# Reading a nanobody interface on a bacterial SCP-2 protein

A methionine on one of the target's helices sits at the centre of this binding site, its flexible, nonpolar side chain lying among leucines and a proline, with polar residues around the rim. The target is a bacterial SCP-2 sterol transfer family protein, and the binder is a nanobody (VHH) of 116 residues.

Target sequence: MGKYITNIDQLYKGISGMFGSADQVPEVKQKILNTGLVLELHYLNPEGKIVIDASSGEQIKVYTGEWPDSVNPKVKMEMDSDIAHLYWLGKVNFMMATLKKDIRTVGNLGEVLKLVPVLGPLFGLYINFLKNNGMGDLVV

Starting nanobody: QVQLVESGGGLVQPRGSLRLSCAASGFTIDYAMMSWYRQAPGKEREMVSTILVANGETNYSDSVKGRFTISRDNAKNTVYLHMNSLKPEDTAVYYCNARTDKGEPWGQGTQVTVSS

Modelled complex:
């Protein structure tokens, strides 16, 4: 059970809403799609799973909880739900979190490192989604 | 086979300066996270500095902030640690580490000794 995220649906809604708004930052959306990455995120305390699937080249698909057998994540990352939440608020340094094992990668971290530099513009989308959808108390 | 080779260590007087180099082969540093660690006798290895090469973002341990600077030269496939205002407590073996899509190699280490 996290300090901020106490129900995994909070994180599911926030992250899905953020990626659902990616048309507002089309250059960033396109850079994400260009990676073709299919990333599985395993959250703890509370537990949950999200897959970010950029492999279609057209849309960033977000799966929460479960995903079709045809979706094959190539990289898996694990972290507390609060770490993920604080990251999208812009409060977690990815490099330091990785070095401290607050974010743990199964598979080749190098694939994730290609994506991290382009994600900054999404922080505002996450924050705005929370504020606009009755979750503003999570903006800490 | 991915490989890192450190160089530039040596004996230096207090308040002196050194530049360490870490030359990479078998992969390009362009999308790597490159780090310097150090290990003093009888102590655990500790992070000194790291750089995400793609965007140039850097981080430093508190013990070296303001004194050390990490940098990269993508054309030479090399990262550097510029060490200024050296203190006896900086005496250690300095190791380069990479996290890449081809592996996570460590260098052999280079000794830095700051005389008391």

All structures and binding changes here are computational predictions, not observations. Numbering runs sequentially along each chain and follows no antibody scheme.

In the starting design, that central methionine, target Met95, meets binder Met33 from CDR1 and Thr50, Leu52 and Glu57 from CDR2. Framework Met47 of the binder rests on target Met96 and Leu99, while CDR3 lies along target Asn108 to Gly110. Each design below is made from, and compared with, the best one so far, called the parent.

## M33V

Is M33V deleterious to binding of the target?

Prediction: Yes, severely. In the parent, binder Met33 lies against target Met95, Thr98, Leu99 and Leu113. With valine, the nanobody cannot be placed reliably. Valine is also nonpolar, but it is short and branched, and probably cannot reach across this patch as methionine does. Met33 stays.

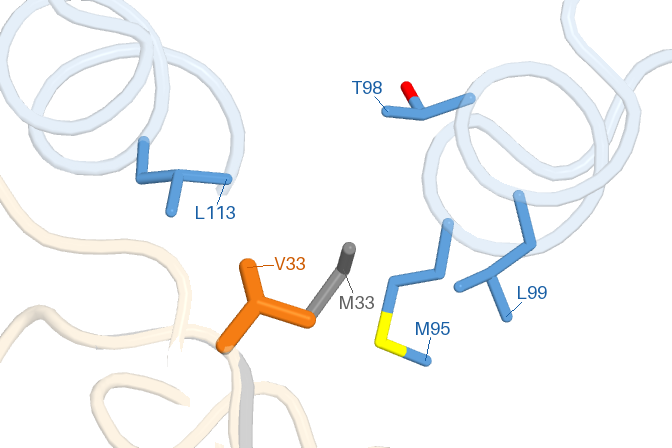
M33V is laid onto the parent's pose, with the old side chain gray, the new one orange, and target Met95, Thr98, Leu99 and Leu113 blue. These views use one predicted model apiece and draw its polar contacts as dashes; the text follows the consensus of the predictions, so the two can differ.

## L52W

What does L52W do to binding?

Prediction: It weakens binding greatly. Binder Leu52 nestles among target Met95, Leu113 and Pro117, whereas the tryptophan design has no dependable pose. The likely difficulty is size, since a rigid double ring needs much more room than leucine. The parent is kept.

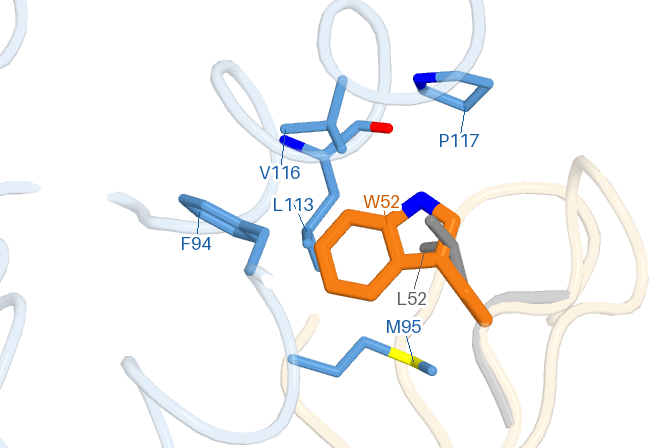
L52W is overlaid on the parent's pose beside target Met95, Leu113 and Pro117.

## R99K

Does R99K weaken or strengthen binding to the target?

Prediction: Weakens. Binder Arg99, in CDR3, leans on target Leu109, and with lysine the binding geometry becomes uncertain. Both residues are positive, which suggests that arginine's greater reach or flat guanidinium group matters here. Arg99 remains.

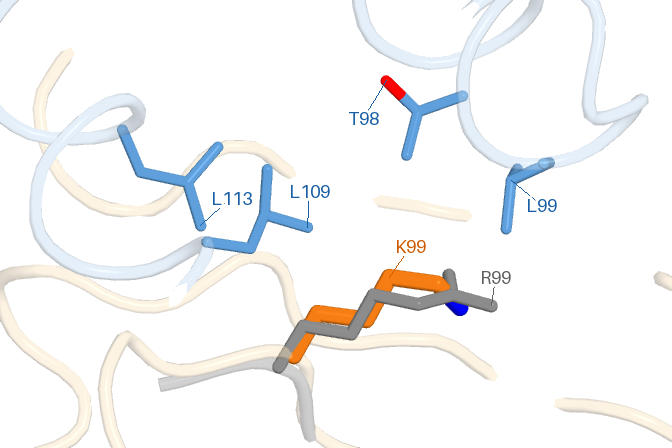
R99K is set on the parent's pose with target Thr98, Leu99, Leu109 and Leu113.

## L52F

How is the thermodynamic favourability of binding affected by L52F?

Prediction: It goes down. No well-defined arrangement replaces the contacts of binder Leu52 with target Met95, Leu113 and Pro117. Phenylalanine costs less than the larger tryptophan, consistent with a nonpolar space that accommodates rings poorly. Leucine is retained.

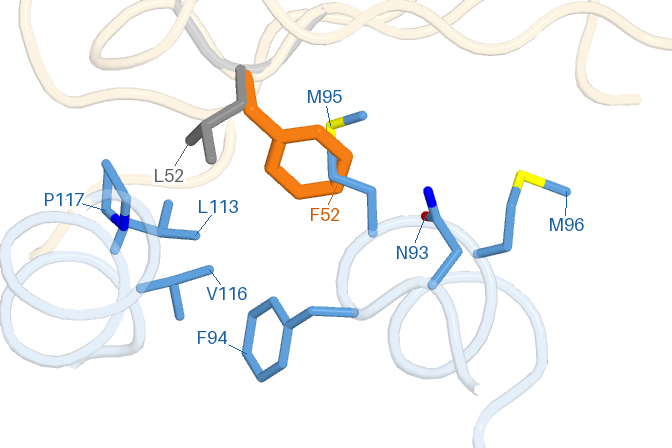
L52F is superimposed on the parent's pose near target Met95, Leu113 and Pro117.

## N55F

Does N55F hurt or help binding to the target?

Prediction: Hurts. Binder Asn55, in CDR2, rests against target Pro117. Aromatic rings often stack well on proline, yet this design yields no trustworthy complex. A small polar residue may suit the loop better, so Asn55 carries on.

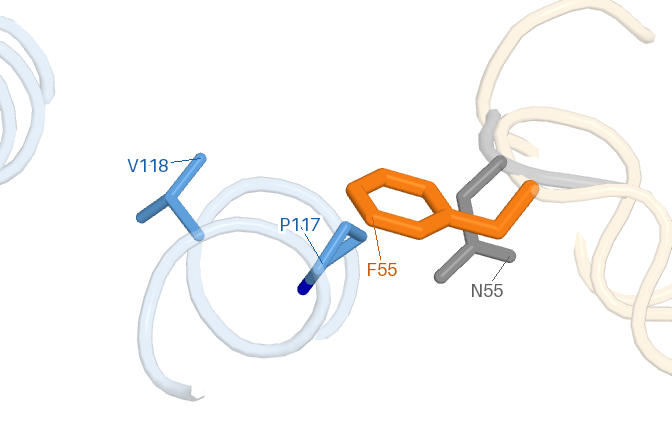
N55F is shown beside target Pro117 and Val118.

## D101F

Is D101F deleterious to binding of the target?

Prediction: Yes, strongly so. Binder Asp101, in CDR3, makes a backbone hydrogen bond with target Asn108 and sits against Gly110, close to the like charge of Glu111. Phenylalanine removes that possible repulsion but leaves the pose unresolved. Its ring may be too bulky where the loop approaches the target helix. The mutation is dropped.

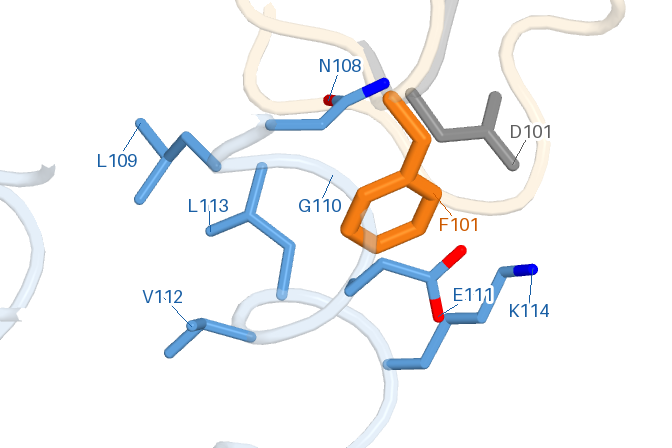
D101F is laid onto the parent's pose alongside target residues Asn108 through Lys114.

## E57L

What does E57L do to binding?

Prediction: It weakens binding. Binder Glu57 hydrogen-bonds to Asn93, in a target loop, and also lies against target Met95. Leucine could offer nonpolar contact, but its side chain cannot form a hydrogen bond, which may be why no clear binding mode emerges. Glu57 stays.

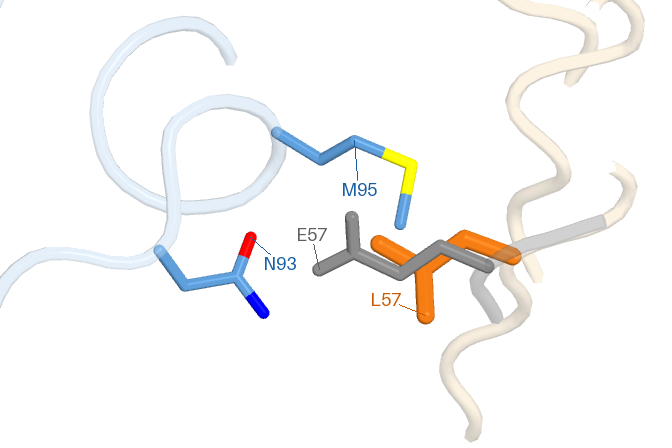
E57L appears with target Asn93 and Met95.

## D101E

Does D101E weaken or strengthen binding to the target?

Prediction: Weakens. Glutamate keeps the charge of binder Asp101 and adds a methylene group, and the parent's fit against target Asn108 and Gly110 gives way to an uncertain placement. Negative charge alone seems insufficient, and the extra length may be awkward so near target Glu111. The parent stands.

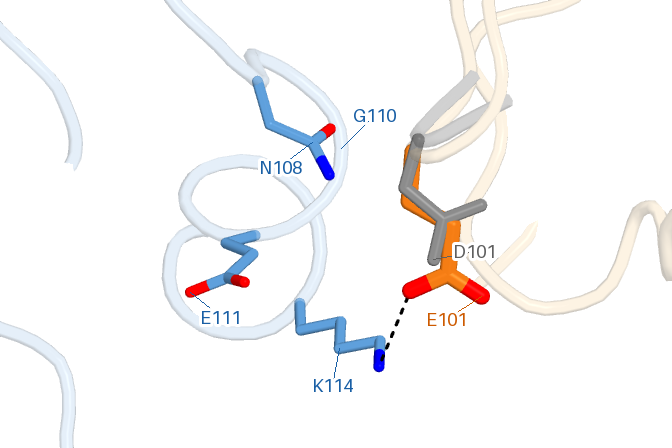
D101E is drawn with target Asn108, Gly110, Glu111 and Lys114.

## E104M

How is the thermodynamic favourability of binding affected by E104M?

Prediction: It goes down sharply. Binder Glu104, in CDR3, only grazes target Leu109, yet with methionine there is no reliable model of the complex. So faint a contact does not explain so large a loss. Glu104 is kept.

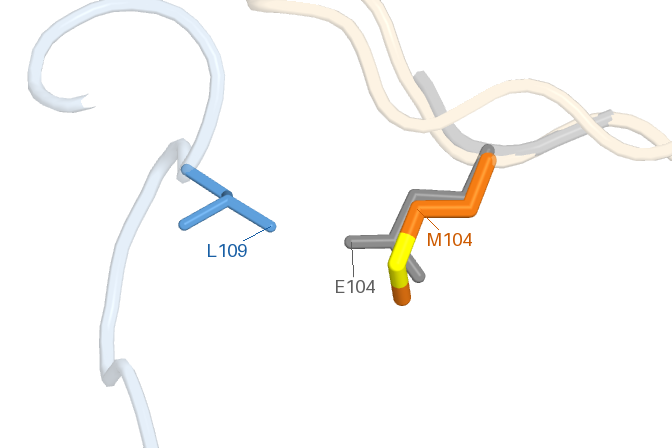
E104M is overlaid on the parent's pose next to target Leu109.

## E104G

Does E104G hurt or help binding to the target?

Prediction: Hurts. Glycine removes the side chain of binder Glu104, at the fringe of target Leu109, and the pose is again in doubt. Since both a long nonpolar side chain and none at all fare worse, glutamate may help shape CDR3, though the contacts do not show this. The parent is unchanged.

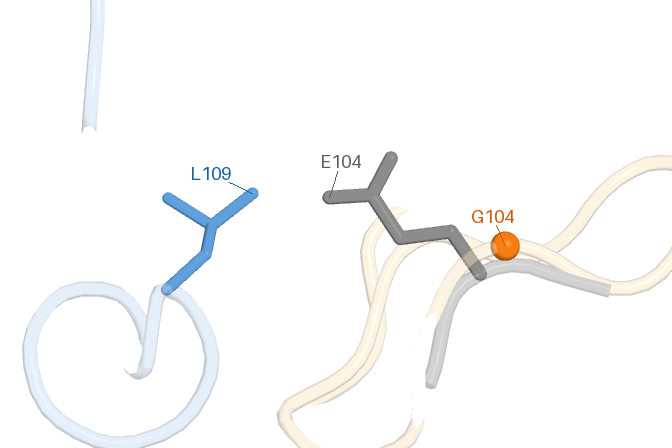
E104G is shown near target Leu109.

## D101A

Is D101A deleterious to binding of the target?

Prediction: Yes, deleterious. Alanine could in principle preserve the backbone hydrogen bond with target Asn108 and fit beside Gly110, but the design finds no convincing position. With phenylalanine and glutamate also falling short, binder position 101 appears to favor both the compactness and the carboxylate of aspartate. Asp101 remains.

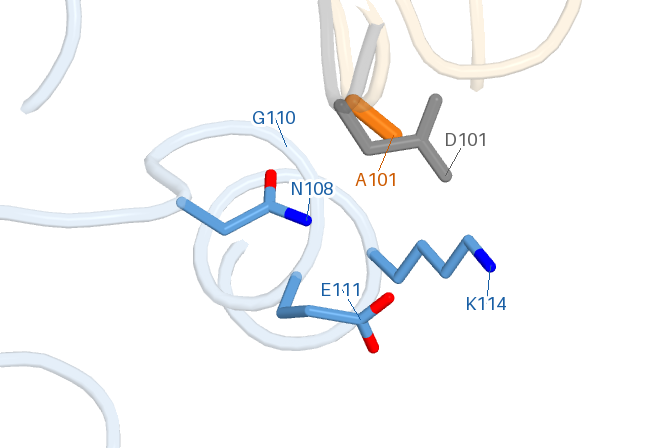
D101A appears among target Asn108, Gly110, Glu111 and Lys114.

## L52E

What does L52E do to binding?

Prediction: It weakens binding drastically. Binder Leu52 has nonpolar partners in target Met95, Leu113 and Pro117, and the glutamate design cannot be seated with any certainty. Burying a carboxylate there would probably strip away its water with no compensating charge. The mutation is discarded.

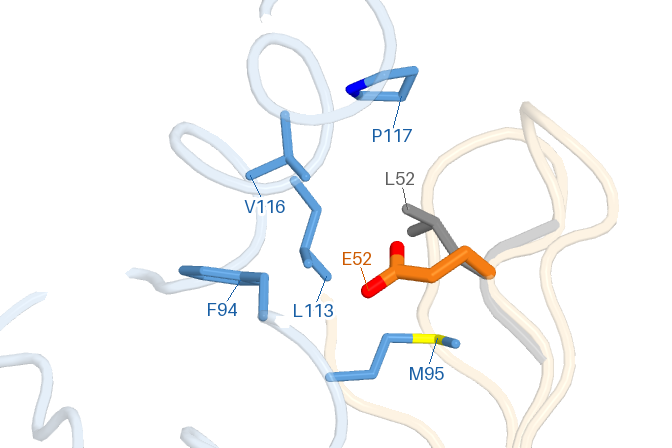
L52E is set on the parent's pose among target Met95, Leu113 and Pro117.

## T50S

Does T50S weaken or strengthen binding to the target?

Prediction: Weakens. Binder Thr50 contacts target Met95 and Leu99. Serine keeps the hydroxyl but lacks the methyl group, and the resulting interface is poorly defined. This points to the nonpolar part of threonine as the useful one against these greasy side chains. Serine is not adopted.

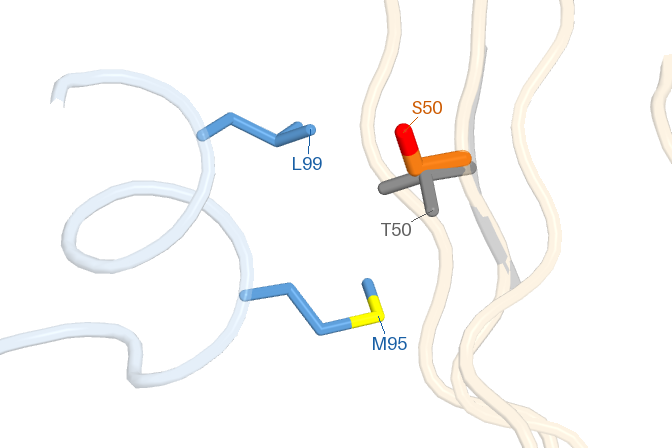
T50S is drawn beside target Met95 and Leu99.

## S35V

How is the thermodynamic favourability of binding affected by S35V?

Prediction: It goes up substantially. Binder Ser35, in CDR1, only brushes target Leu99, and valine does likewise. Nearby, binder Thr50 loses its close contact with target Met95. These contacts do not account for the gain. Valine may make the surroundings of Leu99 less polar or steady the nanobody's own fold. S35V is carried forward in the new parent.

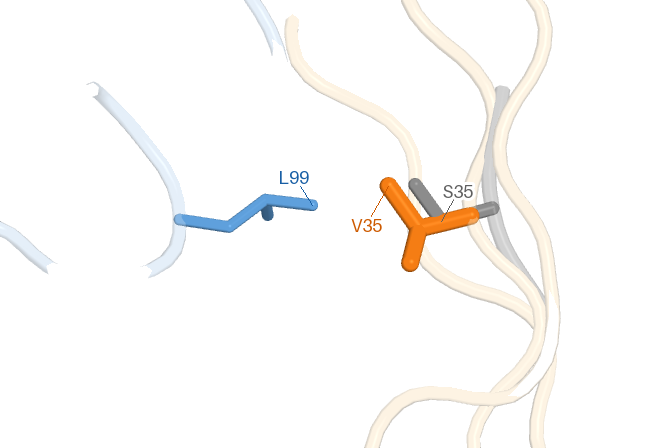
S35V is shown with target Leu99.

## I51G

Does I51G hurt or help binding to the target?

Prediction: Hurts, badly. In the parent, which now has Val35, binder Ile51 scarcely reaches target Met95, yet glycine leaves no credible pose. The cause is probably indirect: losing a large side chain and freeing the backbone could unsettle its CDR2 neighbours, Thr50 and Leu52. Ile51 stays.

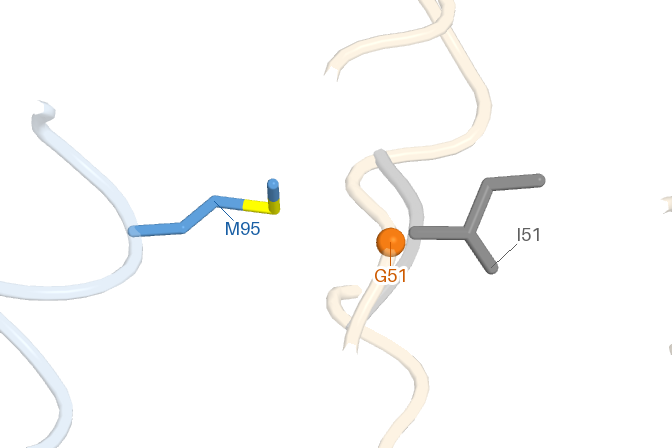
I51G appears next to target Met95.

## Y31L

Is Y31L deleterious to binding of the target?

Prediction: Yes, deleterious. Binder Tyr31, in CDR1, lies against target Lys114, and leucine keeps that contact. The difference may lie in its quality, since an aromatic ring can attract lysine's positive charge as well as cover its hydrocarbon stem. Tyr31 is retained.

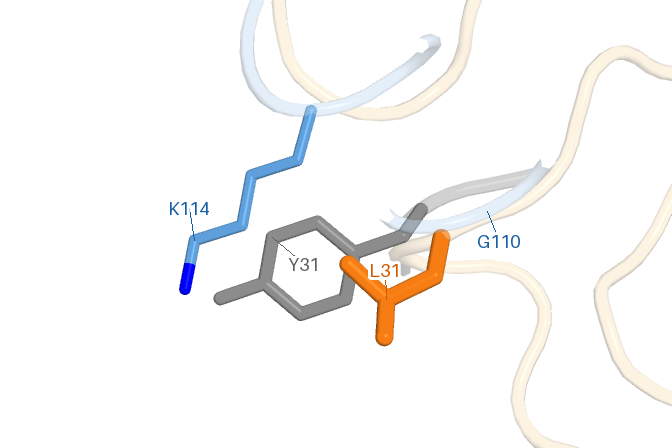
Y31L is drawn with target Gly110 and Lys114.

## L52I

What does L52I do to binding?

Prediction: It weakens binding greatly. Isoleucine matches binder Leu52 in size and nonpolar character, but the fit against target Met95, Leu113 and Pro117 is no longer reliably modelled. Its branch sits one carbon nearer the backbone. Taken with the aromatic and charged replacements, this suggests that the site selects for leucine's particular shape. The parent stands.

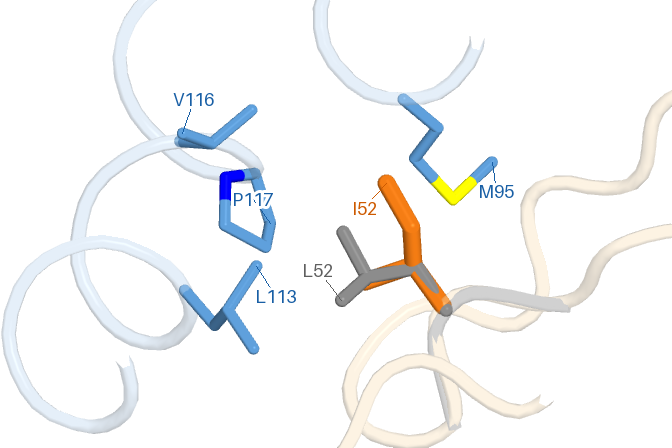
L52I is superimposed on the parent's pose with target Met95, Leu113, Val116 and Pro117.

## T50V

Does T50V weaken or strengthen binding to the target?

Prediction: Strengthens. In the parent, binder Thr50 makes only glancing contact with target Met95 and Leu99, whereas valine settles against both. Swapping the hydroxyl for a methyl preserves the branched shape and likely suits this nonpolar surface better, in keeping with the loss for serine. The gain comes even though binder Asn59 loses its hydrogen bond to target Asn93. T50V is carried forward.

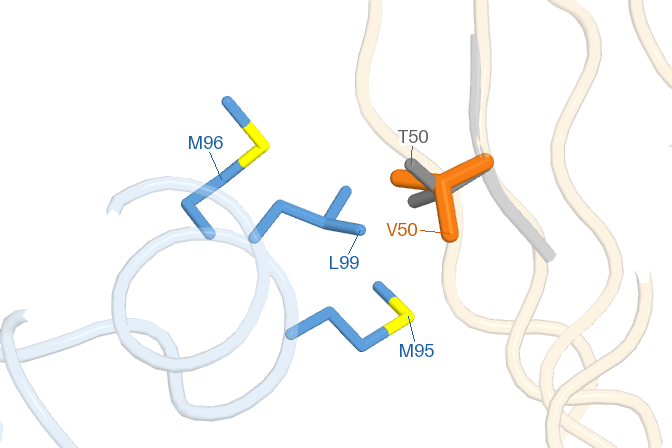
T50V is shown with target Met95, Met96 and Leu99.

## S35V+T50V

The best design overall is S35V+T50V, which is predicted to bind far better than the starting nanobody.

Final nanobody: QVQLVESGGGLVQPRGSLRLSCAASGFTIDYAMMVWYRQAPGKEREMVSVILVANGETNYSDSVKGRFTISRDNAKNTVYLHMNSLKPEDTAVYYCNARTDKGEPWGQGTQVTVSS

Its interface is modelled with confidence. Binder Val35 now joins Val50 in pressing against target Leu99, and binder Met47 and Asn59 rest on target Met96. Binder Asp101 keeps its contacts with target Asn108 and Gly110 and also forms a salt bridge with Lys114.

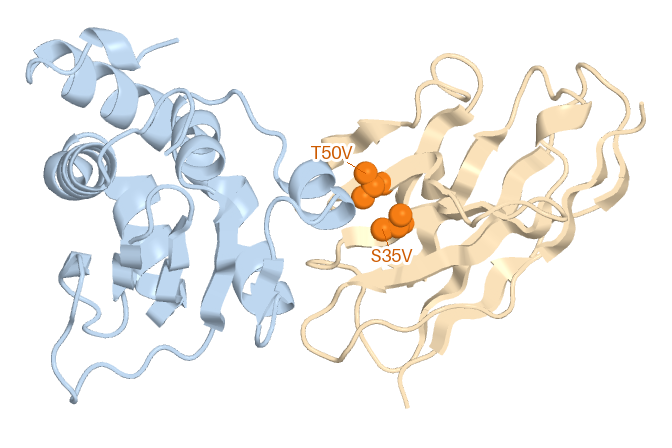
The whole final complex is shown with the target pale blue, the binder pale orange and the side chains of S35V+T50V as orange spheres.

## What this target wants from a binder

The predictions favor a closely fitted nonpolar centre over target Met95, Leu99, Leu113 and Pro117. On the binder, that means a long, flexible methionine at 33, leucine specifically at 52, and valine in place of hydroxyl-bearing residues at 35 and 50.

Around the rim, they favor binder Tyr31 against target Lys114, a small polar Asn55 by target Pro117, Glu57 hydrogen-bonded to target Asn93, and Arg99 on target Leu109. Binder position 101 does best with a short acidic side chain near target Gly110 and Lys114.

They argue against rings or negative charge at binder position 52, phenylalanine at 55 or 101, and shortened side chains at 33 or 50. Binder Ile51 and Glu104 are worth preserving despite their slight contact with the target. Chemical similarity is no guarantee here either, as L52I, R99K and D101E all lower predicted binding.